# Side-chain swaps in a minibinder against a DUF7659 family protein

The target is a DUF7659 family protein from Staphylococcus pseudintermedius.

Target sequence: MENTKTYTEFKEEQRQKFEALPIQYFLSENIETICKKMEVASPKDLIKIGGFGVMKKSDKYLINNYLLDKQKEFQKLMQSDEFALNAFKYELANHEFVITYDYEDALDALELEYSELDSRLLNLLKKAKEQYLKEFDEYSY

Starting binder, the first baseline: MTKEDVYYLLRRVVEAVREERPDYDNEEILELLEEAADEWDESDIDSGEYDFPDEEVFAIAKRVLNE

Folding the sequences together gives this model.
């Protein structure tokens, strides 16, 4: 079962799981109205999510489980060289590595640190870079 | 929580604003979001560990608006 999913498929599945969380958003509404709509007695029963989102504190375990499950599945999928290579290539392209020659934004998107990569992942990252730059040069001509 | 999760939330927010305010251009939408963020910063709702700095939220919102 592991190693059959692509990085793009993984991202789409995580988007759907995130959007299923009981997060609501409110623009320019007073706190009493928000509490009524969220069915809570006090704003202390709510937490802010990502700028404009709000969730009940009693539902916090759902977002915690989402984040833990996402990390566990990603770590498992990264055991596949093909998955890891495609993930690195995707994020190098998405963060315009060809301009900066800096891994930081791509690795940040994957919640990774350069200094924490083992030799296998470091080699895959360098391979992804080489493939991305070769493909970019071919496309640019 | 990652920037990609915030991006998906902001896509929903921008889509809703565009449906309610179809005459607004991107700058007017961004101004509305900035005003809403000021009200959120002053609210009694707890920030917790899933809130993001306004700078990052607005950078992502601009990305959404330009798509």
């Amino acid at each position: 079962m592991e190693n059959t999913k692509t990085y793009t498929e993984f991202k789409e599945e995580q988007r759907q799981k995130f959007e299923a969380l009981p997060i609501q958003y409110f623009l320019s509404e007073n706190i009493e109205t928000i509490c009524k709509k969220m069915e809570v007695a006090s704003p202390k029963d709510l937490i802010k999510i990502g700028g404009f989102g709000v969730m009940k504190k009693s539902d916090k375990y759902l977002i915690n489980n989402y984040l833990l499950d996402k990390q566990k599945e990603f770590q498992k999928l990264m055991q596949s060289d093909e998955f890891a290579l495609n993930a690195f290539k995707y994020e190098l392209a998405n963060h315009e590595f060809v301009i900066t020659y800096d891994y930081e934004d791509a690795l940040d998107a994957l919640e990774l640190e350069y200094s924490e990569l083992d030799s296998r992942l470091l080699n895959l990252l360098k391979k992804a870079k080489e493939q991305y730059l070769k493909e970019f040069d071919e496309y640019s001509y | 929580m990652t920037k990609e999760d915030v991006y998906y939330l902001l896509r929903r927010v921008v889509e809703a604003v565009r449906e309610e305010r179809p005459d607004y251009d991107n700058e007017e939408i961004l101004e509305l979001l900035e005003e809403a963020a000021d009200e959120w910063d002053e609210s009694d709702i707890d920030s917790g560990e899933y809130d993001f700095p306004d700078e990052e939220v607005f950078a992502i919102a601009k990305r959404v608006l330009n798509e």

Every structure here is predicted, and every binding outcome is computed from those structures rather than measured.

## The helices and their aromatic partners

Q: D5V, V13Y and A36F come together. Binder Asp5 touches target Phe18, hydrogen-bonds to Tyr66 and forms a salt bridge with Lys70. Binder Val13 meets target Tyr25 and Leu27, and binder Ala36 meets target Leu27 and Phe52. Is the mutant better, worse or tied?

A: Worse, by prediction. Val5 keeps only target Phe18, Tyr13 retains its partners, and Phe36 trades target Leu27 for Phe26. Losing the acid's polar bonds is a plausible cause, though the swaps cannot be separated.

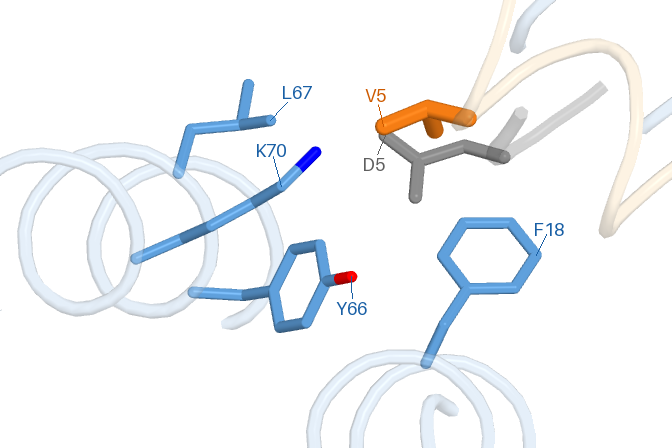
D5V beside target Phe18, Tyr66, Leu67 and Lys70, with the old side chain gray, the new one orange and target residues blue. These views use one predicted model apiece and draw its polar contacts as dashes; the text goes by what most predictions agree on, which may be fewer bonds.

Q: Binder Leu33 rests on target Leu27 and Phe52, binder Ala37 on that same phenylalanine, and the binder's own Phe52 grazes target Gly50 and Gly51. True or false: combining L33F, A37L and F52I loosens predicted binding?

A: False; modelled binding is roughly equal, and the baseline stays. Phe33 keeps both partners, Leu37 adds target Gly51, and Ile52 settles against target Gly50. This patch seems to tolerate some hydrophobic reshuffling.

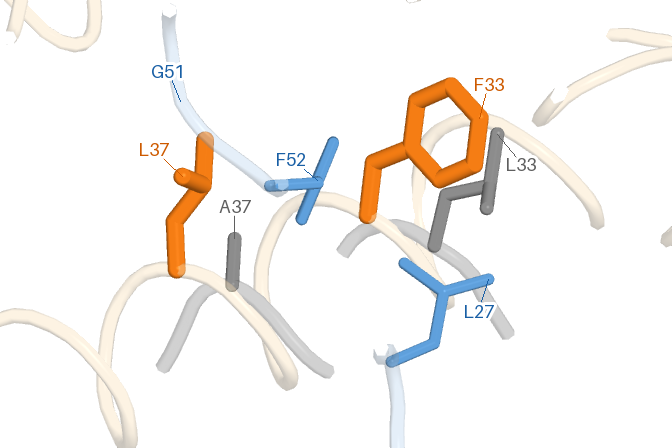
L33F and A37L with target Leu27, Gly51 and Phe52.

Q: Does L33W, which enlarges the binder's second-helix leucine lying against target Leu27 and Phe52, strengthen binding?

A: No, predicted binding gets weaker. Trp33 touches only target Phe52. Binder Val13 and Ala36 lose target Leu27, and binder Ala37 loses target Phe52, suggesting that the wide indole disturbs its neighbours' fit.

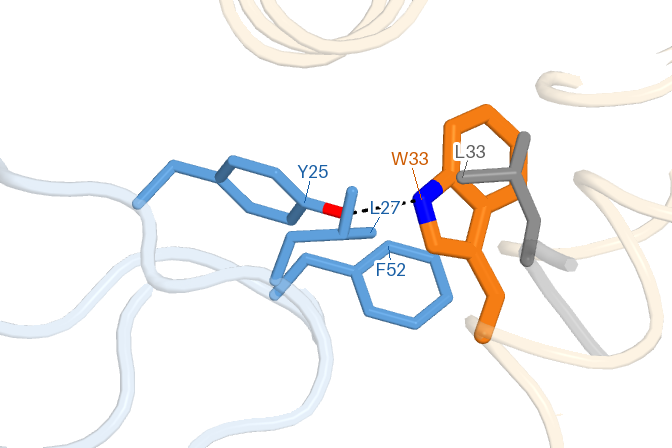
L33W with target Tyr25, Leu27 and Phe52.

Q: Binder Trp40, in the second helix, lies against target Lys48, Phe52 and Val54. It hydrogen-bonds to the target's Phe26 backbone and, through its own backbone, to Lys48. Is W40V better, worse or tied?

A: A predicted tie, so tryptophan stays. Val40 touches only target Lys48, but binder Asp41 gains a salt bridge to that lysine and binder Ser43 reaches target Ile31. These gains may offset the missing ring.

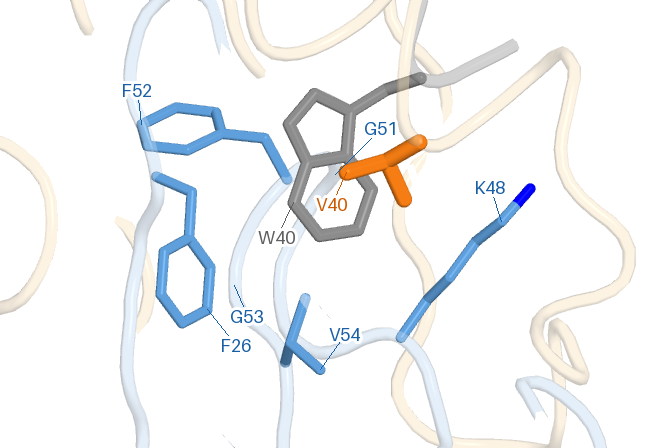
W40V with target Phe26, Lys48, Phe52 and Val54.

Q: Binder Asp5 engages target Phe18, Tyr66 and Lys70, binder Val6 skims target Gly50, and binder Leu33 meets target Leu27 and Phe52. True or false: the D5P, V6E, L33F mutant binds less tightly than the baseline?

A: True, and the predicted loss is large. Pro5 keeps only target Phe18, Glu6 finds no lasting partner, and Phe33 retains both contacts. L33F appeared earlier in a tie, so suspicion falls on the other swaps: proline removes the acid's bonds and may distort the first helix, while Glu6 adds an unpaired charge.

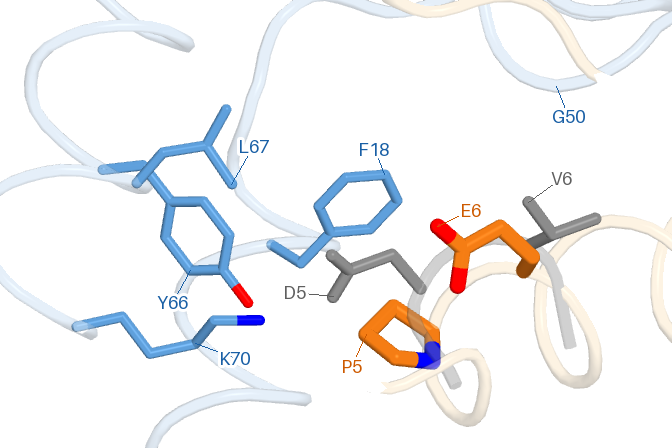
D5P and V6E with target Phe18, Gly50, Tyr66, Leu67 and Lys70.

## The long loop and the first helix

Q: In the binder's long loop, Asp44 leans on target Pro43 and makes a backbone hydrogen bond to target Lys44. Does D44G strengthen binding?

A: No, computed binding stays about the same, and the swap is dropped. Gly44 only brushes those residues, while binder Asp41 pairs with target Lys48. The Asp44 side chain appears dispensable.

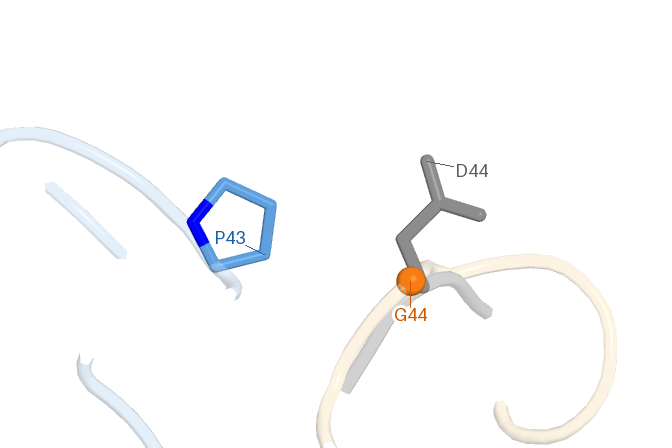
D44G beside target Pro43.

Q: Binder Thr2, just before the first helix, touches target Glu111. Within that helix, Asp5 engages target Phe18, Tyr66 and Lys70, and binder Ala16 meets target Tyr25. Is the T2S, D5E, A16L mutant better, worse or tied?

A: Better in the prediction, and it becomes the baseline. All three positions keep their partners. Glu5 preserves the hydrogen bond and salt bridge, despite nearing the like charge of target Glu111, and binder Leu9 gains target Ile49. Glutamate's reach or leucine's larger surface against target Tyr25 may help, but no swap can be credited alone.

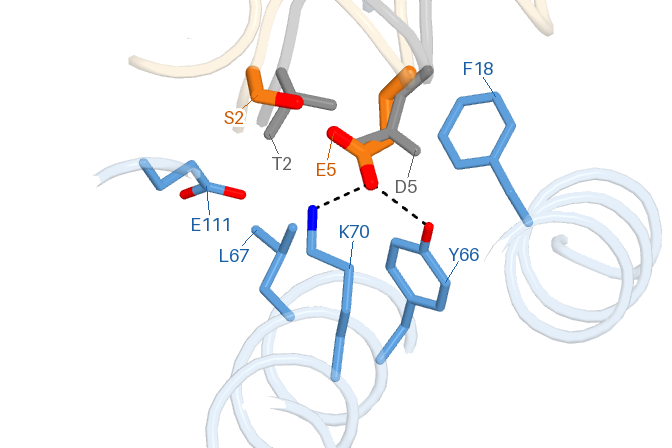
D5E and T2S with target Phe18, Tyr66, Leu67, Lys70 and Glu111.

Q: Binder loop residue Asp51 touches target Lys48 and hydrogen-bonds to the target's Gly51 backbone. True or false: D51W loosens binding?

A: False; predicted binding is roughly equal, so aspartate stays. Trp51 makes only glancing contact with target Lys48 and Gly50. The lost hydrogen bond apparently matters little, and the ring finds little to cover.

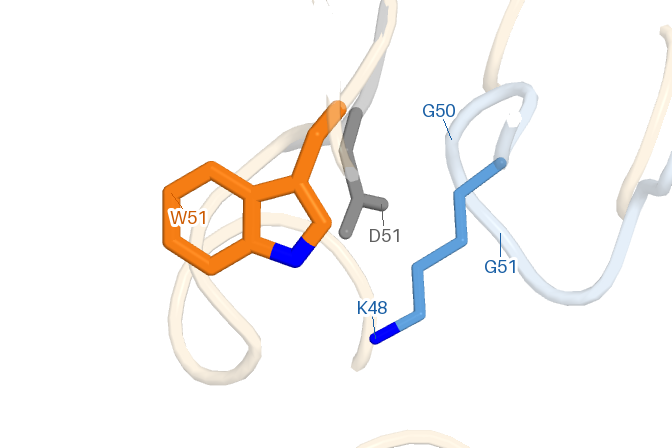
D51W with target Lys48, Gly50 and Gly51.

Q: In the binder's first helix, Arg11 sits near the like charge of target Arg15, and Val17 grazes target Leu27. In its loop, Ser43 skims target Ile31 and Lys48. Do R11W, V17I and S43E together strengthen binding?

A: No, modelled binding gets weaker. Trp11 has no stable partner, Ile17 meets target Leu27, and Glu43 meets target Ile31. Binder Val13 loses target Leu27 and binder Trp40 loses target Gly53, but these mixed changes offer no clear explanation.

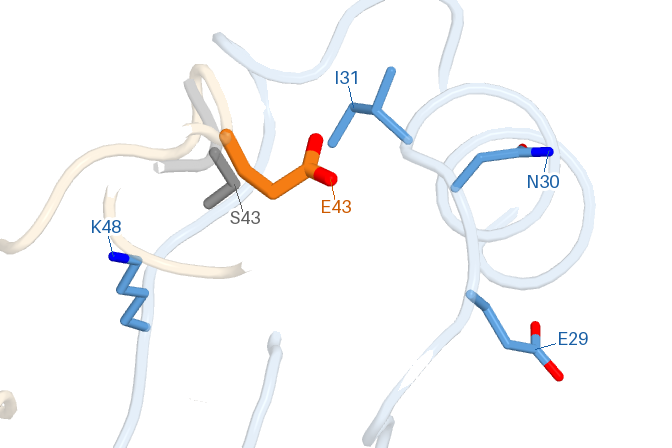
S43E with target Glu29, Asn30, Ile31 and Lys48.

Q: Binder loop residue Ile45 nestles against target Ile31 and the strand residues Leu46, Ile47 and Lys48. Is I45P better, worse or tied?

A: Worse, as computed. Pro45 holds no lasting contact, and neighbouring Asp44 loses target Pro43. Proline probably both removes a hydrophobic anchor and restricts the loop's shape.

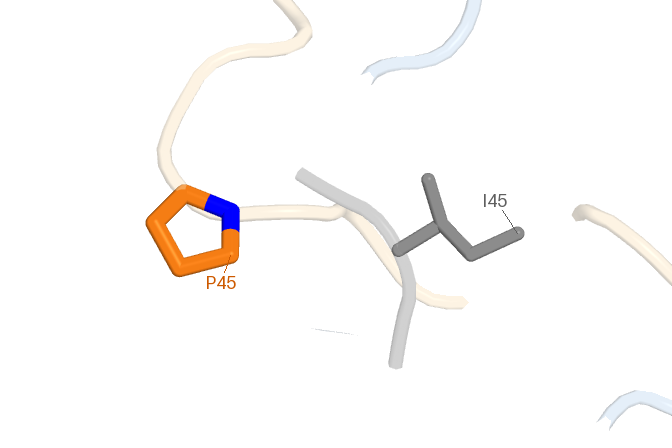
I45P, with the old binder laid onto the new pose and no target residue close enough to draw.

Q: Binder loop residue Tyr50 lies among target Ile47, Ile49, Lys60, Ile63 and Leu67, hydrogen-bonds to target Asn64, and pairs backbones with target Gly50. True or false: Y50I loosens binding?

A: True, it is predicted to bind less tightly. Ile50 retains only target Ile63. Hydrophobicity alone seems insufficient, as a short, branched side chain cannot span the surface that the ring covers.

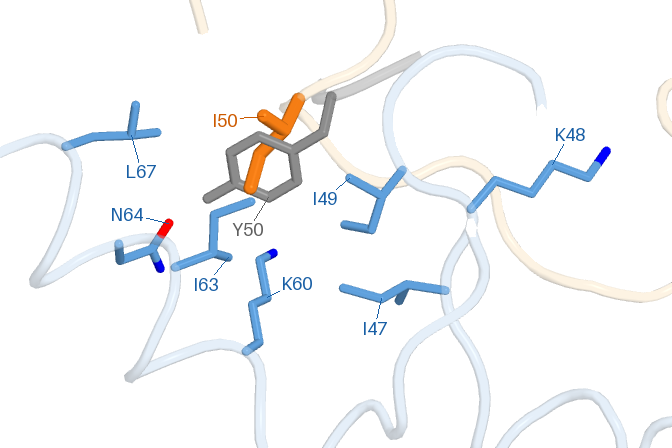
Y50I with target Ile47, Ile49, Lys60, Ile63, Asn64 and Leu67.

## The target's glycine-rich turn and the interface rim

Q: Binder Trp40 now contacts target Phe26, Lys48, Phe52, Gly53 and Val54, with hydrogen bonds to the first two. Does W40Y strengthen binding?

A: Yes, predicted binding strengthens, and this mutant becomes the baseline. Tyr40 keeps the backbone bond to target Lys48 and exchanges the Phe26 bond for bonds to the target backbone at Ile49, Gly50 and Gly53. Its hydroxyl can both donate and accept hydrogen bonds, which likely suits a turn where glycines leave the backbone accessible.

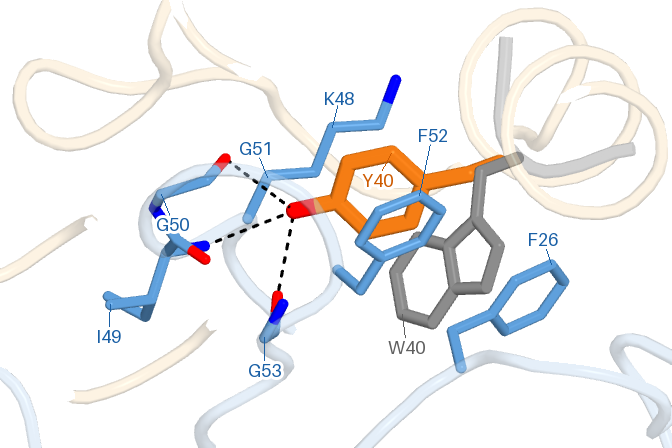
W40Y with target Phe26 and the stretch from Lys48 to Gly53.

Q: Binder Tyr8 rests on target Arg15 and Phe18, binder Arg11 sits near that arginine, and Asp54 in the binder's third helix has no regular partner. Is the Y8W, R11K, D54M mutant better, worse or tied?

A: A computed tie, leaving the baseline unchanged. Trp8 adds target Gln14, Lys11 makes no stable contact, and Met54 reaches target Phe52. Binder Tyr40 loses its bond to target Gly50, which may cancel any benefit of the extra packing.

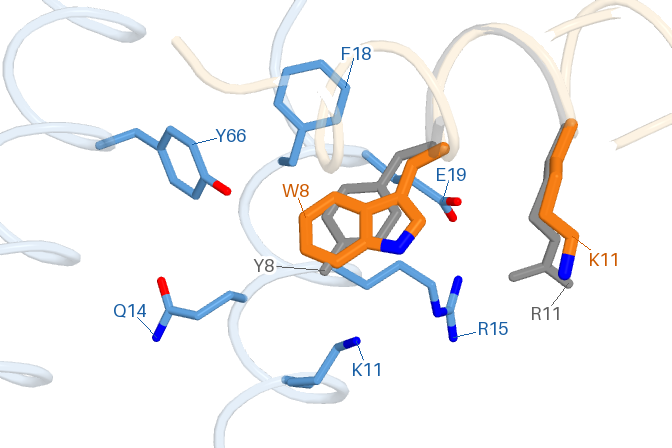
Y8W and R11K with target Lys11, Gln14, Arg15, Phe18, Glu19 and Tyr66.

Q: Binder Tyr40 lies against target Phe26, Lys48 and Gly51 through Gly53, while hydrogen-bonding to the turn's backbone. True or false: Y40N loosens binding?

A: True, modelled binding is less tight. Asn40 keeps target Phe26 and Lys48 and bonds to the Gly51 backbone, but loses target Phe52 and the bonds to Ile49, Gly50 and Gly53. A polar group seems to need the ring's reach and packing to match tyrosine here.

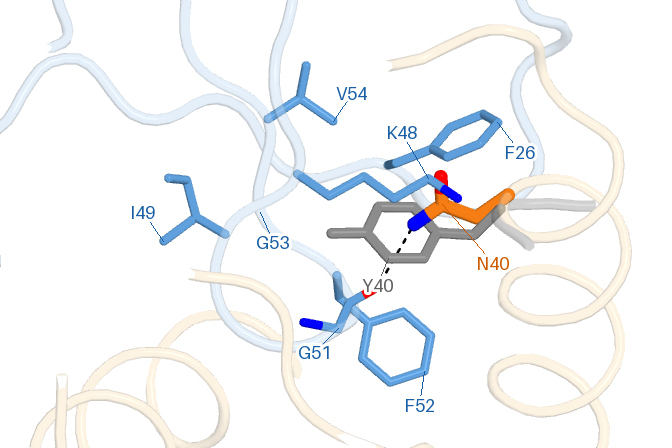
Y40N with target Phe26, Lys48, Ile49, Gly51, Phe52 and Gly53.

Q: Arg63, in the binder's third helix, only brushes target His95. Does R63H strengthen binding?

A: No, expected binding stays about the same, and arginine remains. His63 has no persistent contact, consistent with a peripheral position that contributes little.

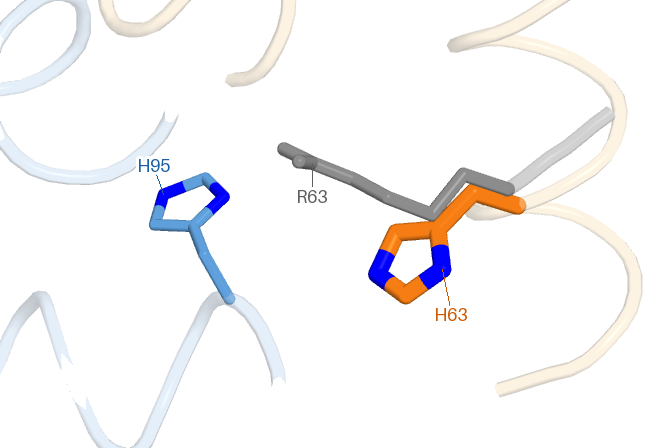
R63H near target His95.

## Helix faces and loop edges

Q: Binder Glu5 touches target Phe18 and bonds to Tyr66 and Lys70. Binder Val13 meets target Tyr25, Leu27 and Phe52, and binder Asp44 meets target Pro43 and Lys44. Is the E5F, V13M, D44M mutant better, worse or tied?

A: Far worse, by prediction. Phe5 lies against target Phe18, Ile49, Ile63 and Tyr66 but forfeits the hydrogen bond and salt bridge. Met13 keeps its partners, and Met44 merely grazes target Pro43. Losing the acid at position 5 fits the earlier setbacks, although the other swaps may contribute.

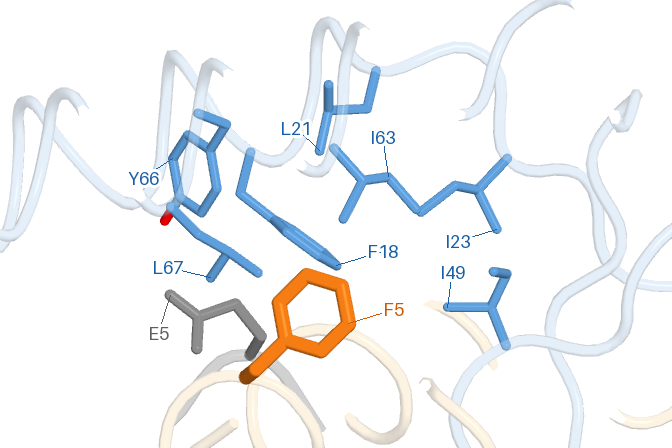
E5F with target Phe18, Leu21, Ile23, Ile49, Ile63, Tyr66 and Leu67.

Q: Binder loop residue Ser47 makes slight contact with target Lys48. True or false: S47Q loosens binding?

A: True, computed binding is weaker, even though Gln47 gains a hydrogen bond to that lysine. Binder Val13 loses target Leu27 and Phe52, and binder Ala36 also loses Leu27. The new bond may come at the price of hydrophobic packing elsewhere.

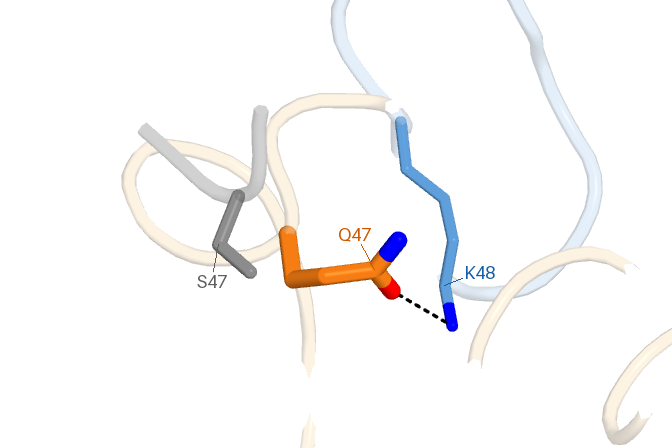
S47Q beside target Lys48.

Q: In the current baseline, binder Leu33 touches only target Phe52. Does L33W strengthen binding in this setting?

A: No, predicted binding again weakens. Trp33 keeps target Phe52, and binder Val17 and Leu32 reach target Leu27. However, binder Ala36, Ala37 and Glu39 lose target Leu27, Phe52 and Phe26, respectively. As before, the indole appears to push the small helix residues away from their partners.

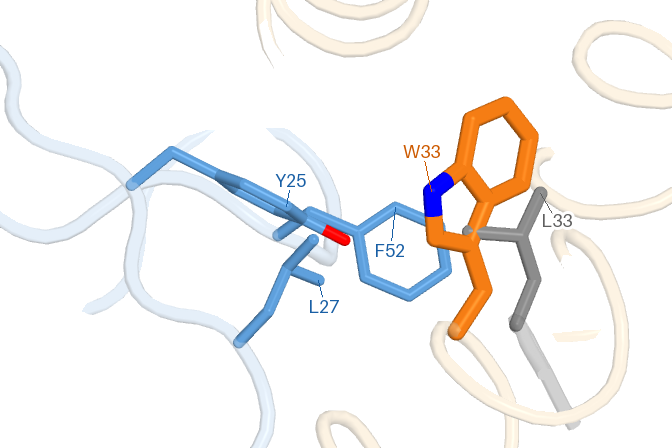
L33W with target Tyr25, Leu27 and Phe52.

## The whole interface

The best design carries T2S, D5E, A16L and W40Y, and is predicted to bind far better than the starting binder.

Final sequence: MSKEEVYYLLRRVVELVREERPDYDNEEILELLEEAADEYDESDIDSGEYDFPDEEVFAIAKRVLNE

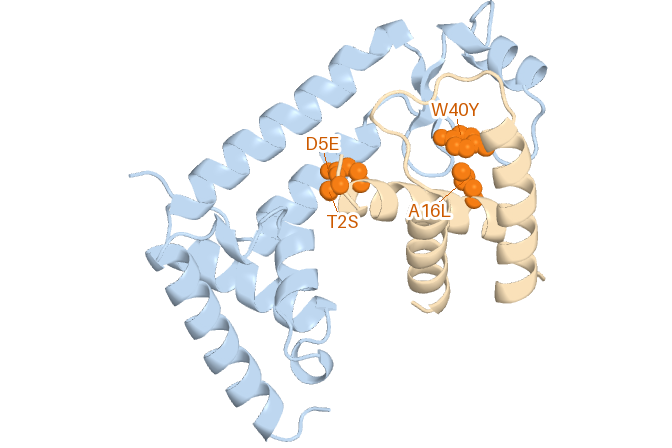
The final complex, with the target pale blue, the binder pale orange and side chains that differ from the start as orange spheres.

On the binder's first helix, the predictions favor an acid at position 5, bonding to target Tyr66 and Lys70. Every mutant lacking it fares worse, though each carries other swaps too. Hydrophobic Leu9, Val13 and Leu16 cover the target surface around Tyr25.

On the second helix, they favor tyrosine at position 40, combining ring packing with hydrogen bonds to the target's glycine-rich turn. Binder positions 33, 36 and 37 suit small to moderately sized hydrophobic side chains against target Leu27 and Phe52.

In the loop, they favor branched, hydrophobic Ile45 and aromatic Tyr50 as anchors. Binder Asp46 and Glu49 pair with target lysines, though neither is tested by a swap. Binder positions 44, 51 and 63 each tolerate a lone swap without gain.

The predictions argue against tryptophan at binder position 33, asparagine in place of Tyr40, proline at 45, glutamine at 47 and isoleucine at 50. More broadly, they discourage adding a contact at the expense of the existing packing around target Leu27 and Phe52.